The target is an anti-sigma factor antagonist from Geobacteraceae: MKIETLTERGALVVVVTGRLDAVTAPAYVERLREELAGGARRLVMDCSGLEYVSSAGLRAILLVSKDLTRIGGTEVYCGLQQQAMEIFKMSGFASIIQIHDTRDAALQSLSQAPPDFSQKQETG

The starting binder is a nanobody: QVQLQESGGGLVQPGGSLRLSCAASGTIVSDTLMGWYRQAPGKERELVASINDFGGTYYAESVEGRFTISRDNVKNTLYLQMNSLKPEDTAMYYCRDILTDSWGQGTQVTVSS

The predicted pose of the binder on its target:
């Protein structure tokens, strides 16, 4: 598994490539937590290279999403392949996040959202 | 270490309602991915509904609009409200902590005219 990051339009674009499973999940959590500690709050999760998500991988995704929500951040997903999309749907995660076909659409969706530094943390 | 105990099954007429409960220990139902599964005789176990730690839900097509998954975080209990029950809903229903692959013992639901 490879994680690459870049900043675009005020968002951190996180490019995940390969497999997210019990072996790679700890590195995923560590890397994303470092980015959050460094101040990242608006994330585009580019999953176009994410080929597989296990139960342990899903736990890692949910954990990071919970961390981000707790600090008032936002995330959107793009480029989900069929297996990852099915996992997101069956876990109910797809019902609470925005999923876009492309990185550009994901970035555009964040630039249209109002800045959230005064909203309550409970608005899900 | 995770223990899940289902209750609330029984015999009900078509069109009736039941609420299943799953009391949990060794896990916190609001911090994991919880699900209800069912297994009819001669069939494989199937996911009926799930709820994640954000409150996001999934329903199988066969139960959508009739079943509602929920939880009570104070009681650490998962629920399945089953309305408009049909004979084809007859099955053993299981609670599962999906992320730890932990199962309850099951509770029987029988819908009979």
């Amino acid at each position: 598994m490879k994680i690459e990051t870049l900043t675009e339009r005020g968002a951190l674009v996180v490019v995940v490539t390969g497999r997210l499973d019990a072996v790679t999940a700890p590195a995923y959590v560590e890397r994303l937590r470092e980015e959050l500690a460094g101040g990242a709050r608006r994330l585009v999760m580019d999953c176009s290279g994410l080929e597989y998500v296990s139960s342990a991988g899903l736990r890692a995704i949910l954990l990071v999403s919970k961390d981000l929500t707790r600090i008032g951040g936002t995330e959107v997903y793009c480029g989900l392949q069929q297996q990852a999309m099915e996992i997101f749907k069956m876990s109910g995660f797809a019902s609470i996040i925005q999923i876009h076909d492309t990185r550009d659409a994901a970035l555009q969706s964040l630039s249209q959202a109002p800045p959230d530094f005064s909203q309550k943390q409970e608005t899900g | 270490q995770v223990q899940l105990q289902e209750s609330g099954g029984g015999l009900v007429q078509p069109g009736g309602s039941l609420r299943l409960s799953c009391a949990a220990s060794g896990t916190i139902v609001s911090d994991t991915l919880m699900g209800w599964y069912r297994q009819a005789p001669g069939k494989e176990r199937e996911l009926v509904a799930s709820i994640n730690d954000f409150g996001g839900t999934y329903y199988a097509e066969s139960v959508e609009g009739r079943f509602t998954i929920s939880r009570d975080n104070v009681k650490n209990t998962l629920y399945l409200q089953m309305n408009s029950l049909k004979p084809e809903d007859t099955a053993m229903y299981y609670c599962r902590d999906i992320l730890t692959d932990s199962w309850g013992q099951g509770t029987q639901v029988t819908v009979s005219s």

The site is mostly helical. One stretch of the target presents Leu58 and Leu62 alongside the positively charged Arg59 and Lys66, and another runs from Lys89 to Ile96, including Met90, Ser91 and Phe93. All structures and binding effects described here are computed predictions, not measurements. Numbering is sequential along each chain, with no antibody scheme applied.

At the start, the nanobody's CDR1 offers Asp31, which forms a salt bridge with target Lys66, and Leu33, which rests on Ser91. CDR2 hydrogen-bonds to the target backbone through Ser50 and Asn52 and adds two aromatic side chains, Phe54 and Tyr58. Framework Leu47 meets target Met90, and Leu99 in CDR3 meets Arg59. Every substitution is made in the nanobody, on the best design so far, called the parent.

The Tyr58Ser+Thr100Gln variant is predicted to bind the target far worse. In the parent, Tyr58 lies against target Lys89 and Met90, while Thr100 in CDR3 has no steady partner. The variant has no reliable placement, so its contacts cannot be read. Serine could hardly cover the same nonpolar surface as a ring, but either substitution may be responsible.

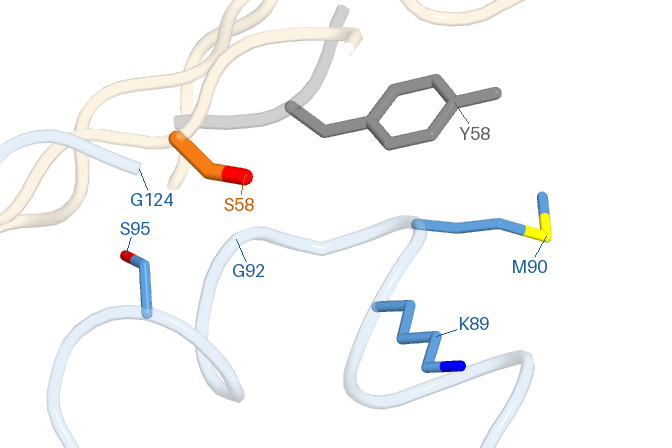
Tyr58Ser near target Lys89 and Met90, with the old side chain gray, the new one orange and target residues blue. Throughout, dashed lines are the polar contacts of just the one model drawn; some don't hold up in repeat predictions, and the text doesn't count them.

Predicted binding after Leu33His is much weaker than the parent's. Leucine packs against target Ser91, and with histidine the complex becomes uncertain. A rigid, polar ring probably suits this spot poorly, with target Leu58 and Leu62 close by.

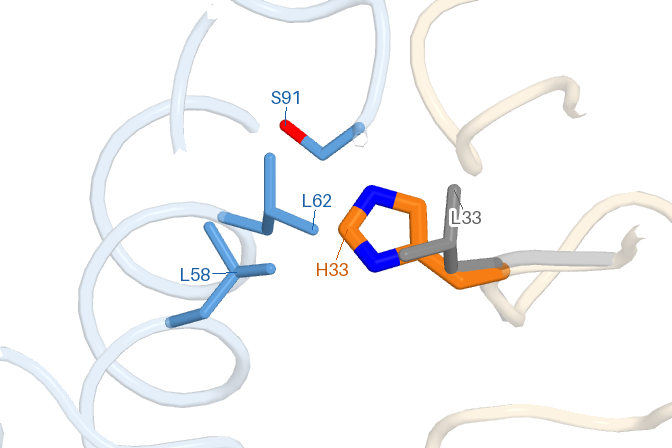
Leu33His, overlaid on the parent's pose, near target Leu58, Leu62 and Ser91.

Ser50Pro+Phe54Val is expected to leave the nanobody binding far less tightly. Ser50 hydrogen-bonds to the backbone of target Met90, and Phe54 touches Leu62, Ser65, Lys66, Phe93 and Ile96. Proline cannot donate that bond, and valine may be too short for that patch. No dependable pose emerges.

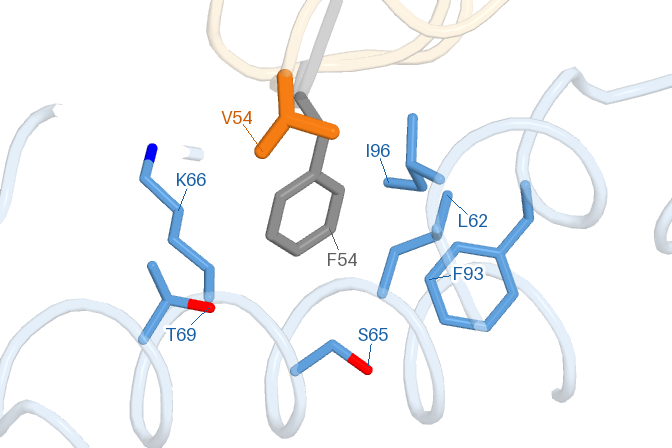
Phe54Val, overlaid on the parent's pose, near target Leu62, Lys66, Phe93 and Ile96.

The Phe54Asn+Gly56Arg design binds much worse in the model. It puts a polar amide at the largely hydrophobic Phe54 contact, and a long, charged chain where Gly56 of CDR2 only grazes target Ser91, Gly92, Ser95 and Ile96. Lost packing or crowding could each explain why it finds no clear position.

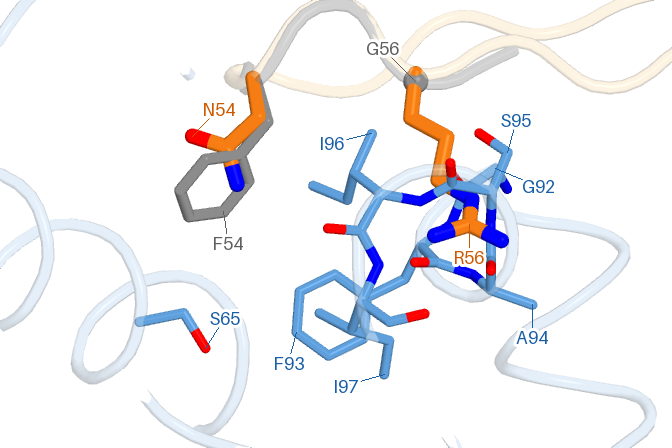
Phe54Asn+Gly56Arg, overlaid on the parent's pose, near target Phe93, Ser95 and Ile96.

Computed binding after Thr100Ser is worse than the parent's. Only a methyl group is removed, from a residue with no consistent target contact, yet the placement becomes doubtful. The contacts do not explain this.

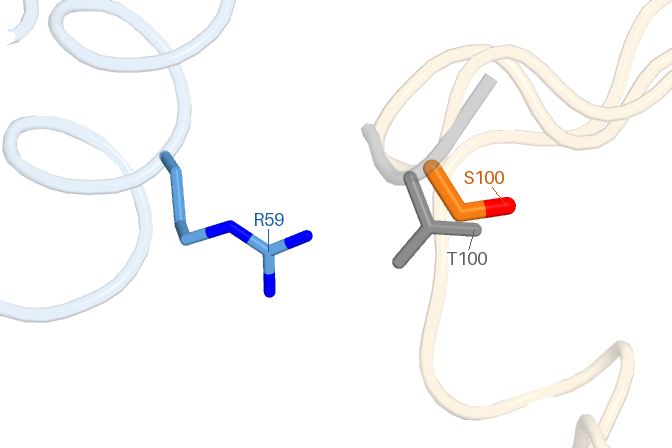
Thr100Ser near target Arg59.

Gly56Leu+Tyr58Met probably leaves the nanobody binding far more weakly. Leucine adds bulk where glycine skims the target, and flexible methionine replaces the flat ring on target Lys89 and Met90. The pose is unresolved, suggesting that hydrophobic character alone is not enough at one or both positions.

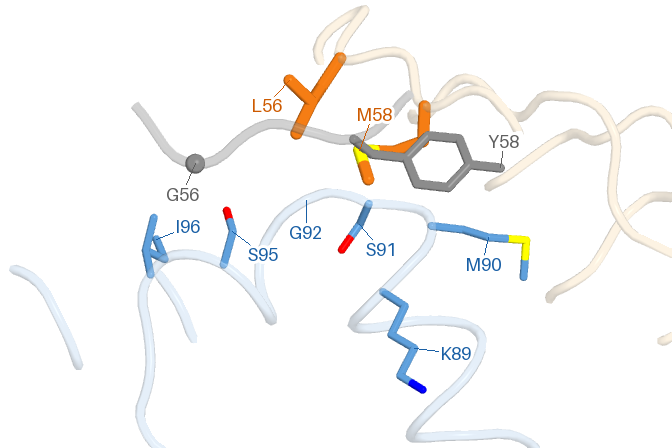
Gly56Leu+Tyr58Met near target Lys89, Met90, Gly92 and Ser95.

The Leu33Ile+Phe54Leu variant is predicted to bind far better. Ile33 keeps the contact with target Ser91 and also reaches Leu58 and Leu62. Leu54 gives up Leu62 but retains Ser65, Lys66, Phe93 and Ile96. The two aliphatic side chains may share this surface more comfortably, though their contributions cannot be separated. This design becomes the parent.

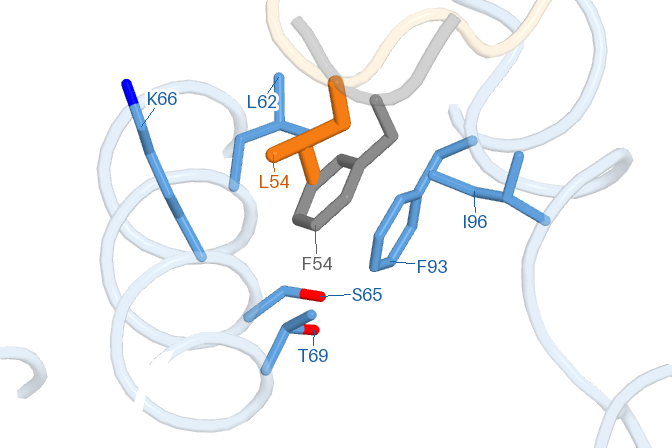
Phe54Leu near target Ser65, Lys66, Phe93 and Ile96.

Modelled binding after Leu99Ile is on par with the parent's. Both isomers lie against target Ser55 and Arg59, so the branch point seems to matter little. A salt bridge appears between nanobody Asp53 and target Lys66 without a net predicted gain, and the parent keeps Leu99.

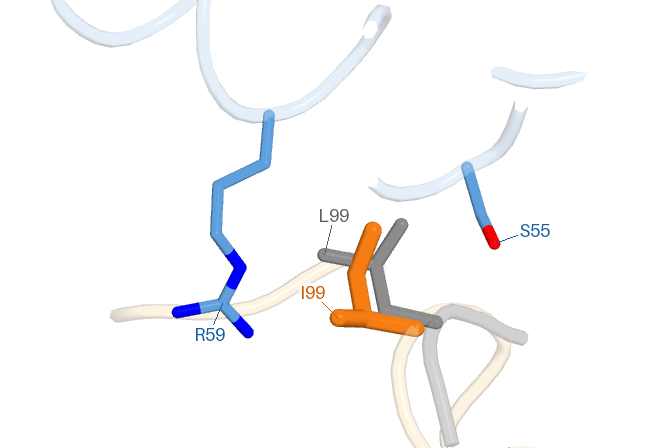
Leu99Ile near target Ser55 and Arg59.

Asn52Leu+Leu54Phe is expected to weaken binding greatly. Leucine lacks the amide with which Asn52 hydrogen-bonds to the backbone of target Ser91, and phenylalanine returns bulk to the patch at Phe93 and Ile96. The variant cannot be placed reliably. The starting design did dock with Phe54, which casts some suspicion on the lost bond.

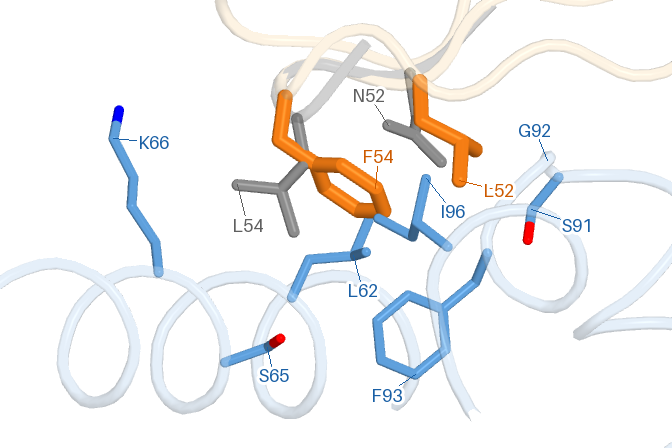
Asn52Leu+Leu54Phe, overlaid on the parent's pose, near target Ser91, Phe93 and Ile96.

The Leu54Tyr+Leu99Glu design is computed to bind far worse. It trades two leucine contacts for a hydroxyl-bearing ring near target Phe93 and a negative charge near Arg59. Glutamate might seem a natural partner for arginine, but no settled pose supports that pairing, and tyrosine may be disruptive by itself.

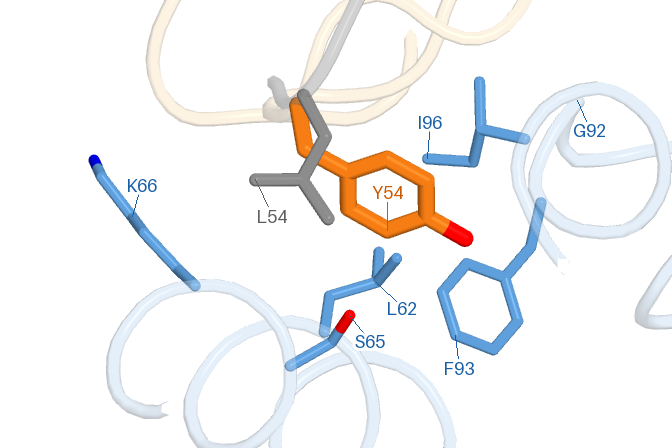
Leu54Tyr, overlaid on the parent's pose, near target Lys66, Phe93 and Ile96.

Predicted binding after Leu99Phe is better than the parent's. Leucine touches target Ser55 and Arg59, whereas phenylalanine touches just Arg59. An aromatic face can lie along arginine's chain and attract its charged end, a plausible reason that the contacts alone do not establish. Phe99 is carried forward.

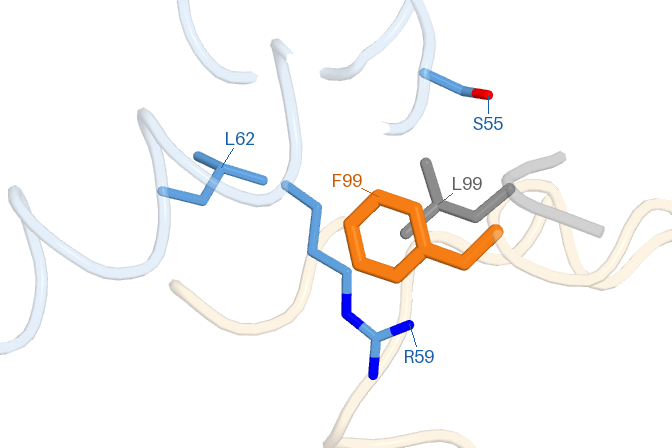
Leu99Phe near target Ser55, Arg59 and Leu62.

Leu54Tyr+Thr57His probably leaves the nanobody binding much less tightly. In the parent, Leu54 sits against target Lys66, Phe93 and Ile96, and Thr57 of CDR2 uses its backbone to hydrogen-bond to Ser95. Histidine could in principle keep that bond, but the complex is poorly defined. Tyr54 may be too large or polar, although it is never tested alone.

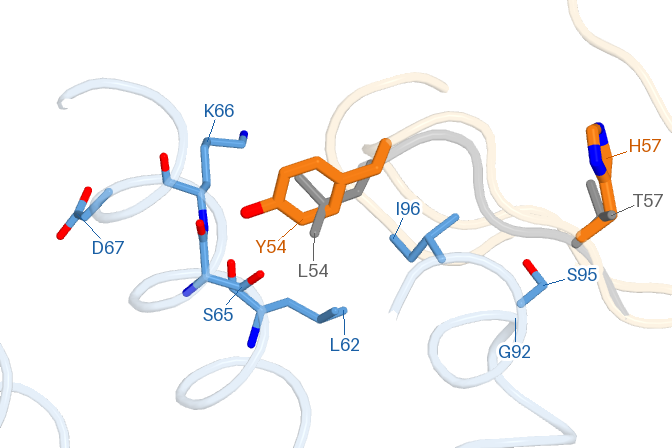
Leu54Tyr+Thr57His, overlaid on the parent's pose, near target Lys66, Ser95 and Ile96.

The Asn52Thr+Tyr58Met variant is predicted to bind far worse. Threonine can hydrogen-bond, but it is shorter than asparagine and may not reach the backbone of target Ser91. Methionine again removes the ring from Lys89 and Met90. Without a trustworthy pose, both explanations remain open.

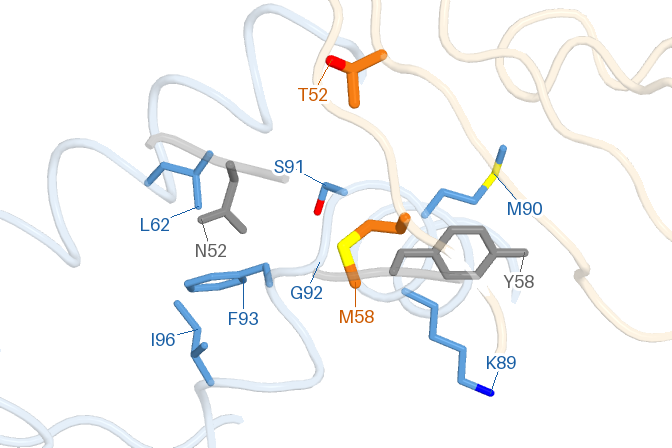
Asn52Thr+Tyr58Met near target Lys89, Met90 and Ser91.

Computed binding after Tyr58Arg falls far below the parent's. The ring's contact with target Lys89 and Met90 gives way to an uncertain placement, and this time position 58 is isolated. Arginine may be repelled by the lysine, but lost aromatic packing would also fit the serine and methionine designs.

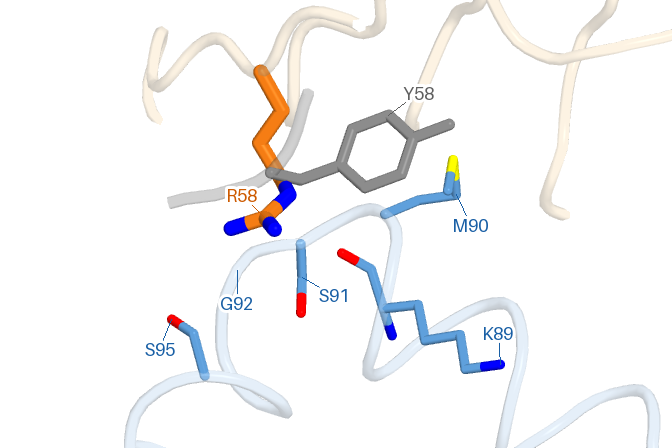
Tyr58Arg near target Lys89 and Met90.

Ile33Leu+Ser50Thr is expected to leave the nanobody binding more tightly. Thr50 preserves the hydrogen bond to the backbone of target Met90 while adding a methyl group. The restored Leu33 touches only Ser91, and nanobody Phe99 now picks up the target's Leu58 and Leu62. Position 33 may be making room for the ring, so the best residue there could depend on its neighbors. Both substitutions enter the parent, with the credit undivided.

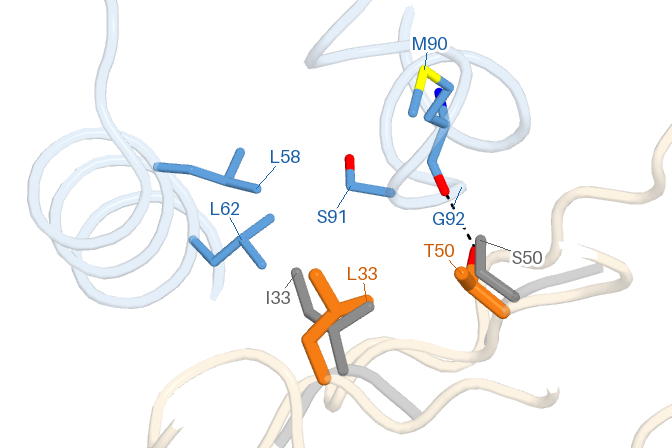
Ile33Leu+Ser50Thr near target Leu58, Leu62, Met90 and Ser91.

The Asp53Tyr+Thr57Glu design binds far worse in the model. Asp53 of CDR2 only brushes target Leu62 and Lys66, whereas tyrosine packs against Leu62, Leu63 and Lys66 and hydrogen-bonds to the backbone of Arg59 and Leu63. Glu57 keeps the backbone bond to Ser95. These contacts do not account for the result, though removing a negative charge near Lys66 might contribute. More contacts need not mean better predicted binding.

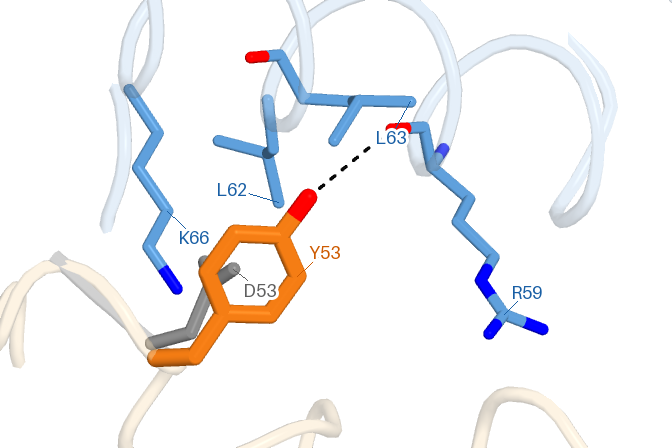
Asp53Tyr near target Arg59, Leu62, Leu63 and Lys66.

Predicted binding after Asn52Arg+Phe99Leu is much poorer than the parent's. A long, charged side chain replaces the amide bonded to target Ser91, and the ring spanning Leu58, Arg59 and Leu62 is removed. No convincing pose remains. Earlier parents dock with Leu99, so Arg52 may be the greater disturbance, but the pair does not prove it.

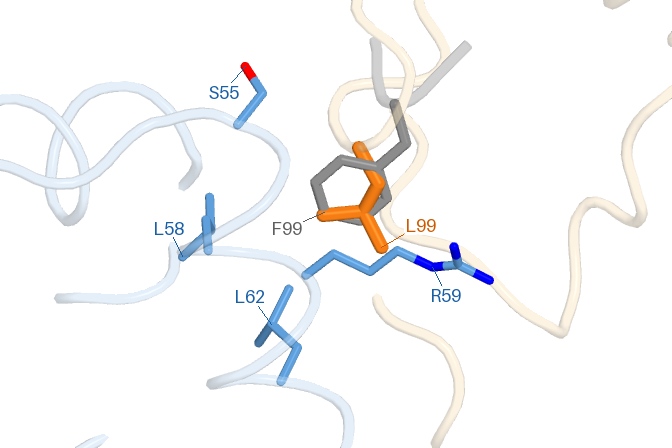
Phe99Leu near target Leu58, Arg59 and Leu62.

The best design overall carries Ser50Thr+Phe54Leu+Leu99Phe relative to the start. It has a confidently modelled interface and is predicted to bind far better than the starting nanobody: QVQLQESGGGLVQPGGSLRLSCAASGTIVSDTLMGWYRQAPGKERELVATINDLGGTYYAESVEGRFTISRDNVKNTLYLQMNSLKPEDTAMYYCRDIFTDSWGQGTQVTVSS

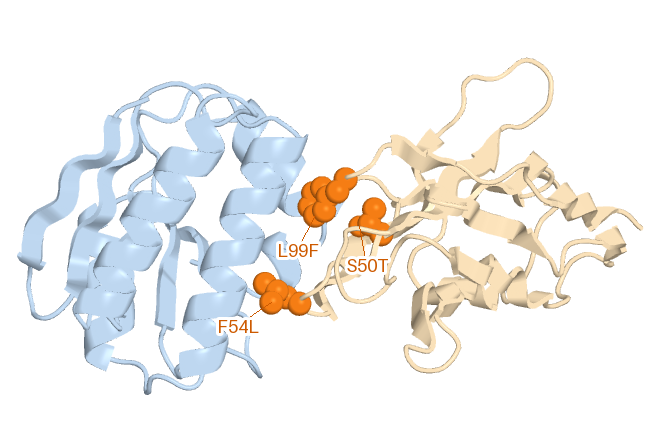
The final complex, with the target pale blue, the nanobody pale orange and the side chains that differ from the start as orange spheres.

For this target, the predictions favor hydrophobic packing combined with hydrogen bonds to its backbone. They favor leucine at nanobody position 54 against target Lys66, Phe93 and Ile96, phenylalanine at 99 across Leu58, Arg59 and Leu62, and tyrosine at 58 over Lys89 and Met90. Position 33 suits leucine or isoleucine, with leucine in the best combination.

The favored polar contacts come from a small hydroxyl side chain at 50, bonded to target Met90, from Asn52, bonded to Ser91, and from the backbone of residue 57, bonded to Ser95. The Asp31 salt bridge to target Lys66 and the Leu47 contact with Met90 are present in both the starting and final designs, but are never varied.

Single substitutions argue against histidine at 33, arginine at 58 and serine at 100. Less directly, paired substitutions caution against replacing Asn52 or Thr57, enlarging Gly56, or placing proline at 50, tyrosine at 53, a short or polar side chain at 54, or glutamate at 99.